# Side-chain changes in a minibinder against a bacterial CoA-binding protein

The target was a bacterial CoA-binding protein, or possibly one domain of it. Its site combined helical surfaces, the end of a strand and several loops, with both nonpolar and charged side chains.

Target sequence: MKTSTLIIGASAKPDRYANKAQRALSEGGRSVIPYNPRGGEIDGLQVVTDLADIEQVIDTITLYVRPSILEPLVPDLIALKPRRVIFNPGTEDAASELAFSAVGVEVVRGCTLVMLGTGQYG

Starting minibinder, 94 residues: NNLMTEEEIYELLKGMSKKEIIAYGKKLFKDFVKANKGDKRKVEAMTDAFDMFMAIFNGEYDFDADEGDEPVKRPDEDLLEVAITFVNQVQLAQ

Here is the predicted structure of the unmutated complex.
């Protein structure tokens, strides 16, 4: 069964890594939920602007925002009860990583695109 | 298993200058491409990761920059964490 992935910092720009990740996840048959407070539509998917509106079960959160954007979101992300959070290169934040691990969320430092392309994503 | 732990990668990289870390990352990428030449998806995925690594190290990428915004310069300790992640991803993808 393919798992749902929430993208924090989704982008409509094709050369952004978040957009490449969305396309790769969708190509692999995974359910994808793009999140960005700017809203809109990305590759046919409505962009979520409020994390409290998410009713789907989220297996994996993949992060494409800097720590200062992430940190206020952490309580809402924990409330989604994900199995795993992926800190892509450049998003690492020790305080947020500890907050996730303290409640039993698996914290992964890794490139989502590499994990997808090499069979490590799951 | 001959994989380095993240602590071992940290110990390896902490003694390197920024230029040396970039050179090491380039060597790892070159060797990965050579070893995986017949696997286009693997090579393409690692090429994306390598491009991200280089862009972050050159101060050319900021995930949260809107169009027209200046990228935020990262402290050197944050760059080391980026490098550890890249090195670990290369070894795990072998």
């Amino acid at each position: 069964m393919k798992t749902s992935t929430l993208i924090i910092g989704a982008s409509a720009k094709p050369d952004r890594y978040a957009n490449k990740a969305q396309r790769a996840l969708s190509e692999g048959g995974r359910s994808v939920i793009p999140y960005n407070p700017r809203g809109g539509e990305i590759d046919g998917l409505q962009v979520v602007t409020d994390l409290a509106d998410i009713e789907q079960v989220i297996d994996t959160i993949t992060l494409y925002v800097r720590p200062s954007i992430l940190e206020p979101l952490v309580p809402d992300l924990i409330a989604l009860k994900p199995r795993r959070v992926i800190f892509n290169p450049g998003t690492e934040d020790a305080a947020s990583e500890l907050a996730f691990s303290a409640v039993g969320v698996e914290v992964v430092r890794g490139c989502t695109l590499v994990m997808l392309g090499t069979g490590q994503y799951g | 298993n001959n994989l380095m732990t993240e602590e071992e990668i940290y110990e390896l990289l902490k003694g390197m200058s920024k230029k040396e870390i970039i050179a090491y990352g380039k060597k790892l990428f070159k060797d990965f491409v050579k070893a995986n030449k017949g696997d286009k998806r693997k090579v393409e995925a690692m090429t994306d990761a390598f491009d991200m690594f280089m862009a972050i190290f050159n101060g050319e990428y900021d995930f949260d920059a809107d169009e027209g915004d200046e990228p935020v310069k990262r402290p050197d300790e944050d760059l080391l964490e980026v490098a550890i992640t890249f090195v670990n991803q290369v070894q795990l993808a072998q």

Binder helix 3 lay against target Tyr17, Lys20, Pro89 and the stretch from Cys111 to Thr118. The binder loop that followed reached target Arg16, Arg38 and the region around Val65, while helix 4 met target Glu92 and residues from Arg109 to Thr118. Each step made one change to the current lead, initially the starting design. All structures and outcomes were predicted by computation, and none was tested experimentally.

## The binder loop and its flanking helices

As a result of F63M, predicted affinity was neither gained nor lost. Binder Phe63, in the loop, had rested against target Tyr64, Val65, Pro89, Gly90 and Thr91, whereas methionine reached only Tyr64. The ring's broader packing was apparently dispensable in this setting, but with no benefit from the change, phenylalanine stayed.

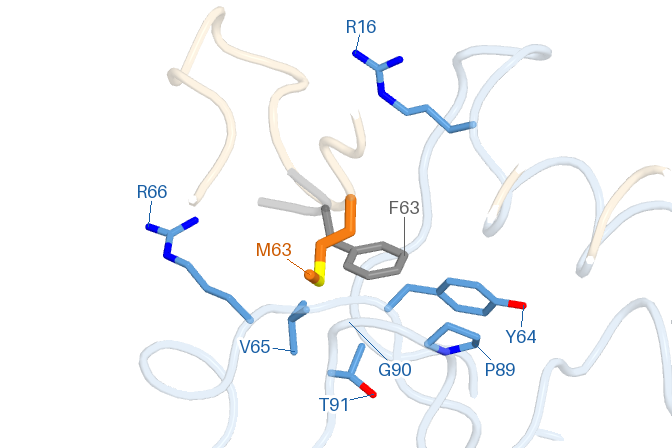
F63M near target Tyr64, Val65 and Pro89, with the old side chain in gray, the new one in orange and target residues in blue. In every panel, a dashed line is a polar contact in that particular model; only those that persist from model to model count as bonds in the text.

The L92T variant's modelled engagement with the target remained steady. Binder Leu92, in helix 4, had only grazed target Gln120. Threonine formed a hydrogen bond to it, but the one between binder Thr85 and target Glu92 disappeared, possibly offsetting the addition. The change was not kept.

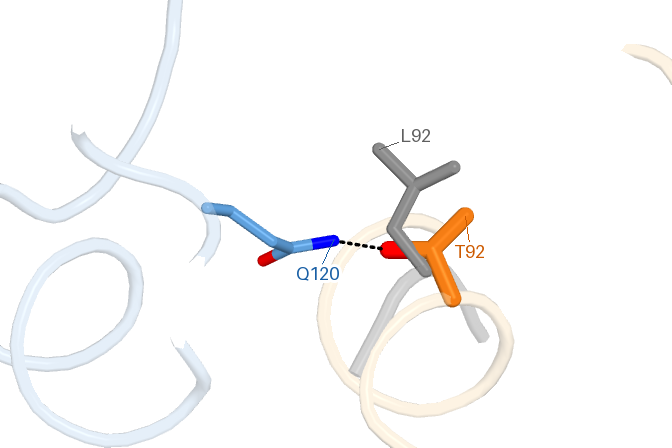
L92T beside target Gln120.

With D66Q in place, the design was expected to bind about as well as before. Binder Asp66 had formed a salt bridge from the loop to target Arg38, which the neutral glutamine scarcely reached. That charge pair therefore seemed to contribute little, and the current lead stood.

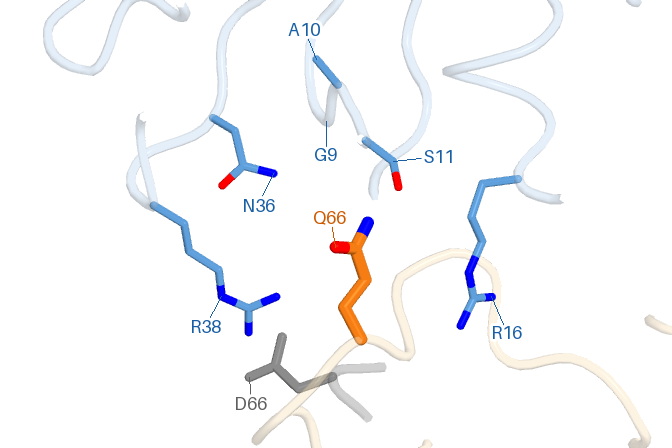
D66Q with target Arg16, Asn36 and Arg38.

A49I brought a decline in predicted affinity and was discarded. Binder Ala49, in helix 3, had sat against target Cys111, and the variant could not be placed reliably on the target. Isoleucine branches close to the backbone, which may have made it an awkward shape for this helical position.

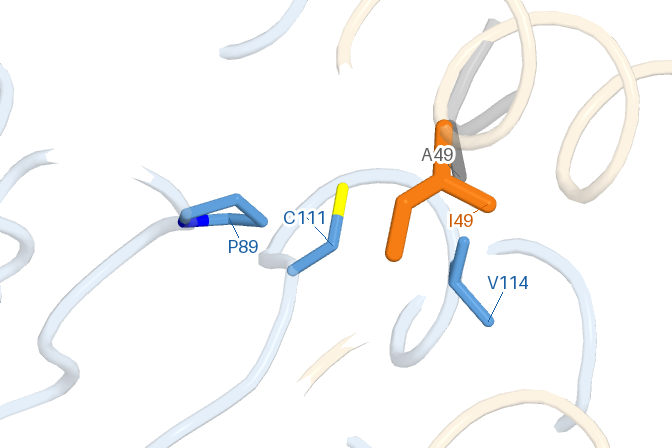
A49I among target Pro89, Cys111 and Val114.

After D51Q, computed affinity was essentially unaltered. Binder Asp51, in helix 3, made only glancing contact with target Tyr17, as did glutamine. A negative charge seemed unimportant at this marginal position, and the change was not adopted.

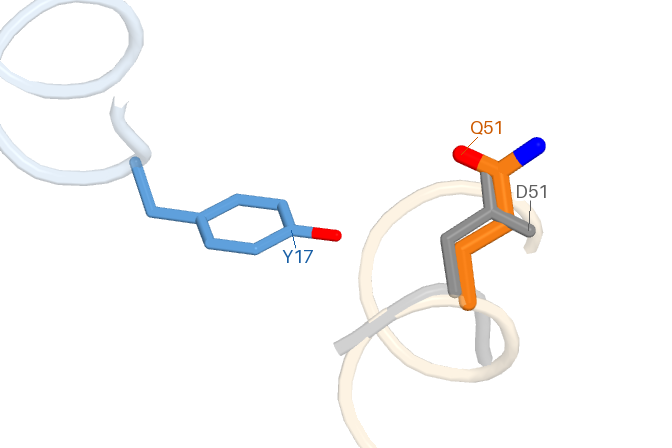
D51Q next to target Tyr17.

The D64Y variant's predicted engagement held level. Binder Asp64, in the loop, had contacted target Val65, Arg66 and Ile69, forming a salt bridge with Arg66 and a hydrogen bond to its backbone. Tyrosine lay instead against target Tyr17 and Tyr64, and binder Thr85 lost its hydrogen bond to target Glu92. Aromatic packing may have compensated for the polar losses. Aspartate was retained.

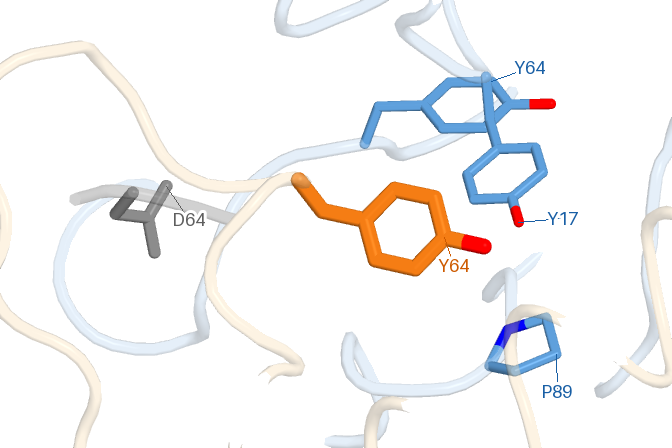
D64Y with target Tyr17, Tyr64 and Pro89, the old binder overlaid on the new pose.

With I56E in place, the design was predicted to bind less well. Binder Ile56, in helix 3, had packed against target Pro89, while the glutamate variant gave no dependable pose. A charged carboxylate was probably a poor substitute for nonpolar contact with the proline ring, and the change was dropped.

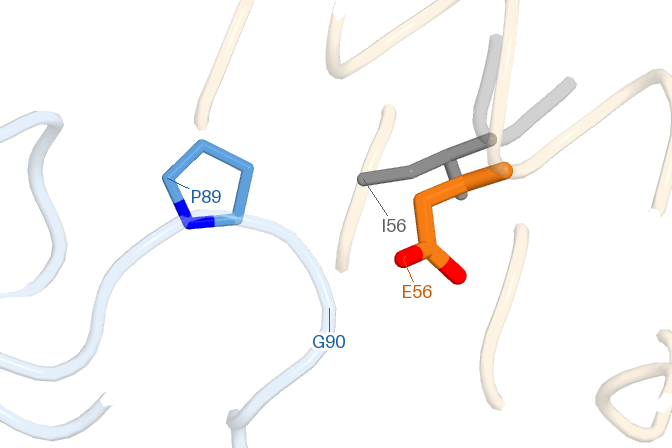
I56E near target Pro89 and Gly90.

K42N fell below the current lead in predicted affinity and was set aside. Binder Lys42, in helix 3, had leaned on target Thr118. The variant's placement was uncertain, but the shorter asparagine may have lacked the reach for this contact, and it is also less favorable in helices.

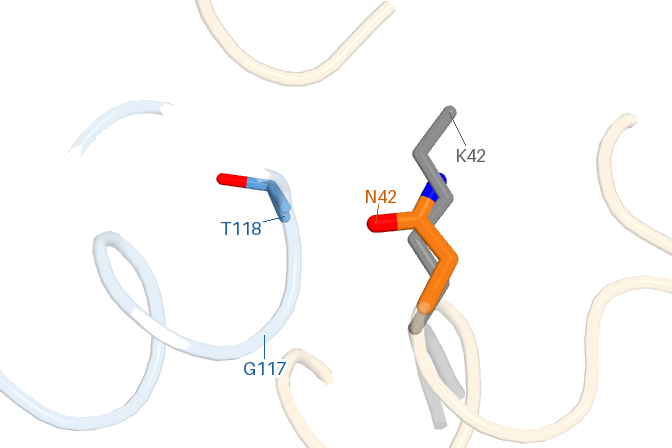
K42N beside target Gly117 and Thr118.

As a result of D62E, modelled affinity neither rose nor fell appreciably. Binder Asp62, in the loop, had made a backbone hydrogen bond to target Arg16 and a salt bridge with target Arg66. Glutamate instead packed against Arg16 and paired with its charge. Target Arg66 also gained contact with binder Phe63 and lost its bridge to binder Asp64. The loop appeared to have traded comparable interactions, and the current lead remained.

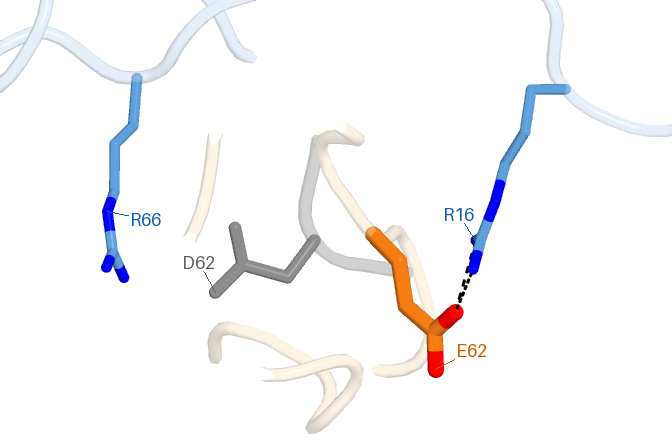
D62E with target Arg16 and Arg66.

## The faces of helices 3 and 4

The Q89R variant's predicted engagement faded sharply. Binder Gln89, in helix 4, had fitted against target Gly110 and Val114, and no trustworthy arrangement emerged with arginine. A longer, positively charged side chain may have been hard to accommodate on that uncharged surface. Glutamine stayed.

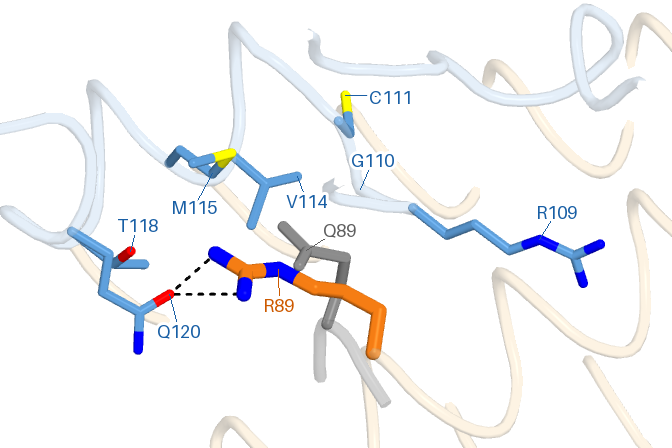
Q89R among target Arg109, Gly110, Cys111, Val114 and Gln120.

With D51S in place, expected binding was much the same, and the change was not kept. Serine only brushed target Tyr17, like aspartate and glutamine before it, suggesting that binder position 51 accepted polar side chains of different sizes.

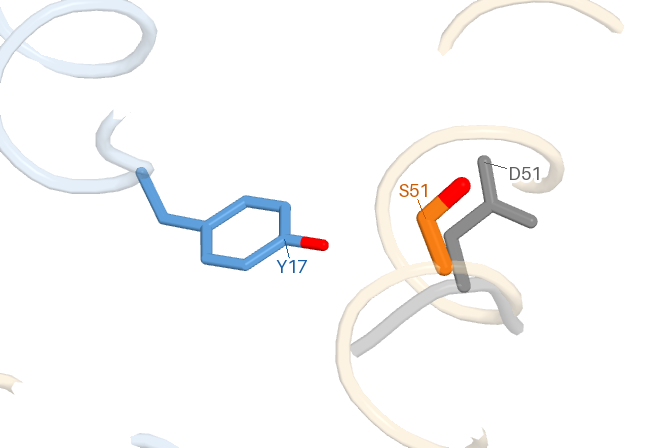
D51S next to target Tyr17.

L92I produced no real departure from the current lead in predicted affinity. Isoleucine turned the fleeting contact of binder Leu92 with target Gln120 into steady packing. As with threonine, closer contact at this end of helix 4 brought no evident benefit, so leucine remained.

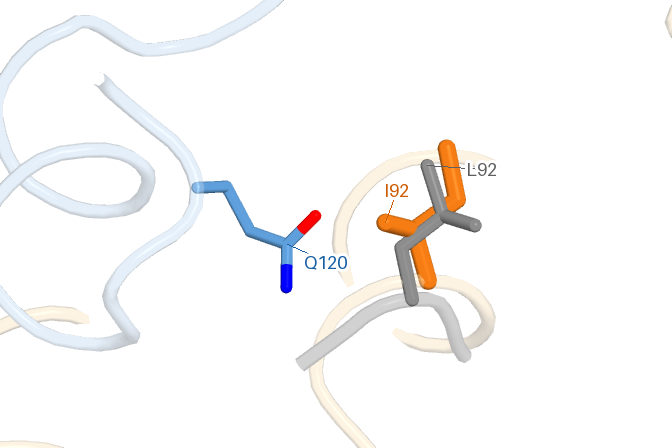
L92I beside target Gln120.

As a result of A49L, predicted affinity rose greatly, and the variant became the current lead. Binder Leu49 kept alanine's contact with target Cys111 and extended to Val114. Elsewhere, binder Phe63 gained contact with target Arg66, while binder Gln89 lost its contact with target Val114. Leucine probably filled nonpolar space that alanine had left open. Because the equally large isoleucine had fared worse, shape seemed decisive: leucine branches farther from the backbone.

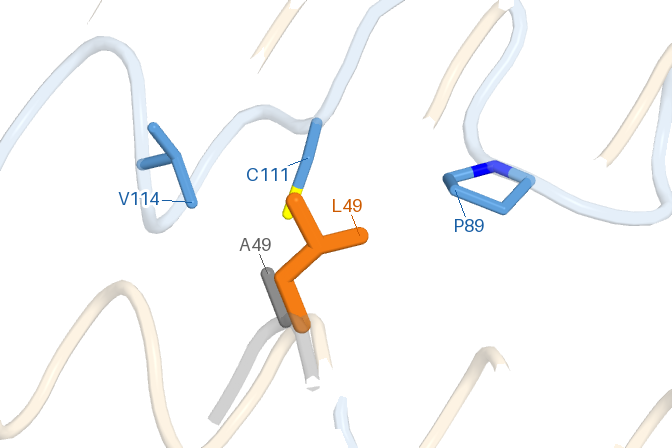
A49L among target Pro89, Cys111 and Val114.

The I56V variant's modelled engagement weakened. Binder Ile56 had reached target Pro89, but valine, one carbon smaller, held no consistent target contact. Renewed packing between binder Gln89 and target Val114 did not make up the difference. Together with I56E, this suggested a need for both nonpolar character and length, and isoleucine was kept.

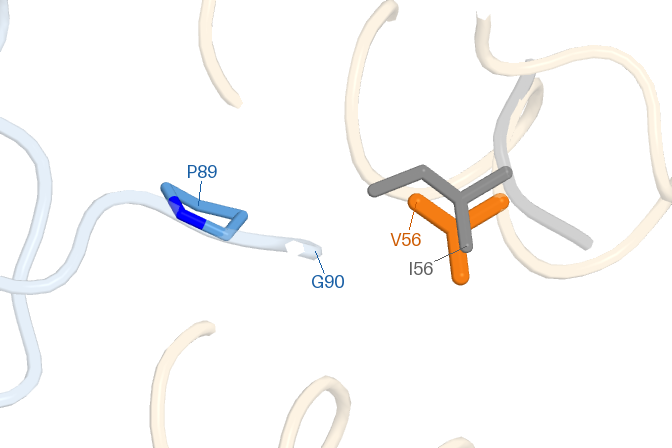
I56V near target Pro89 and Gly90.

## Positions around target Gly90, Glu92 and Val114

With E81A in place, the design was predicted to bind better, and the change was carried forward with A49L. Binder Glu81, in helix 4, had formed a salt bridge with target Arg109. Alanine gave this up and sat against target Glu92. Removing a negative charge near that acidic residue may have outweighed the lost bridge.

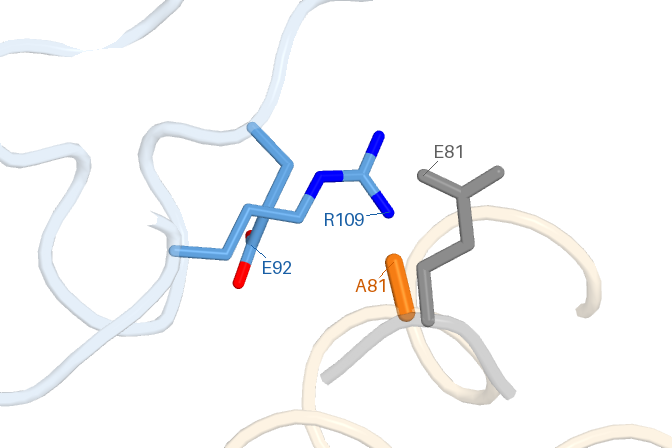
E81A with target Glu92 and Arg109.

R74L improved on the current lead in predicted affinity and was also retained. By this step binder Arg74, in the loop, only skimmed target Gly90, and leucine did likewise. The salt bridge between binder Asp66 and target Arg38 was lost. These contacts did not explain the gain.

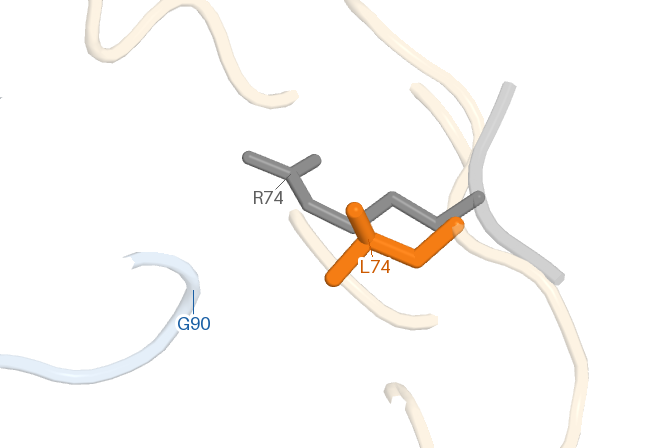
R74L near target Gly90.

As a result of A45W, predicted affinity dropped steeply, and the change was rejected. Binder Ala45, in helix 3, had touched target Val114, whereas tryptophan spread across target Ala24, Leu113, Val114 and Gly117. Binder Asp48 lost its packing with target Leu113 and gained a backbone hydrogen bond to target Tyr17, and binder Leu92 settled against target Gln120. Despite its wider contact, the bulky ring may have disturbed the seating of the helix.

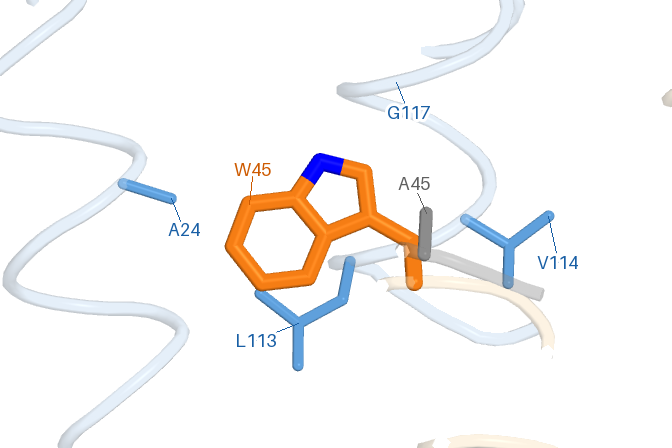
A45W among target Ala24, Leu113, Val114 and Gly117.

## The interface as a whole

The best design overall was A49L/R74L/E81A, which was predicted to bind far better than the start.

Final sequence: NNLMTEEEIYELLKGMSKKEIIAYGKKLFKDFVKANKGDKRKVEAMTDLFDMFMAIFNGEYDFDADEGDEPVKLPDEDLLAVAITFVNQVQLAQ

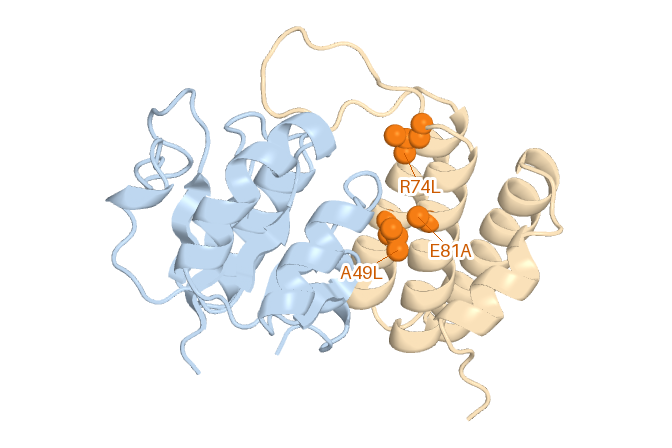
The final complex, with the target in pale blue, the binder in pale orange and the side chains changed by A49L/R74L/E81A as orange spheres.

The predictions favored an interface carried by closely fitted helical side chains. On the binder, these were Leu49 against target Cys111 and Val114, Ile56 long enough to reach target Pro89, Lys42 against target Thr118, and a neutral Gln89 beside target Gly110. A small alanine was preferred at binder position 45, facing target Val114, and at position 81, facing target Glu92. Leucine was favored over arginine at binder position 74 for reasons that remained unclear. Binder positions 51 and 92 and loop positions 62, 63, 64 and 66 tolerated the changes tried without benefiting.

The models argued most strongly against tryptophan at binder position 45 and arginine at 89, and also against isoleucine at 49, valine or glutamate at 56, and asparagine at 42. Overall, they favored a good match to the target's surface around Pro89, Cys111 and Val114 over simply adding contacts or preserving every salt bridge.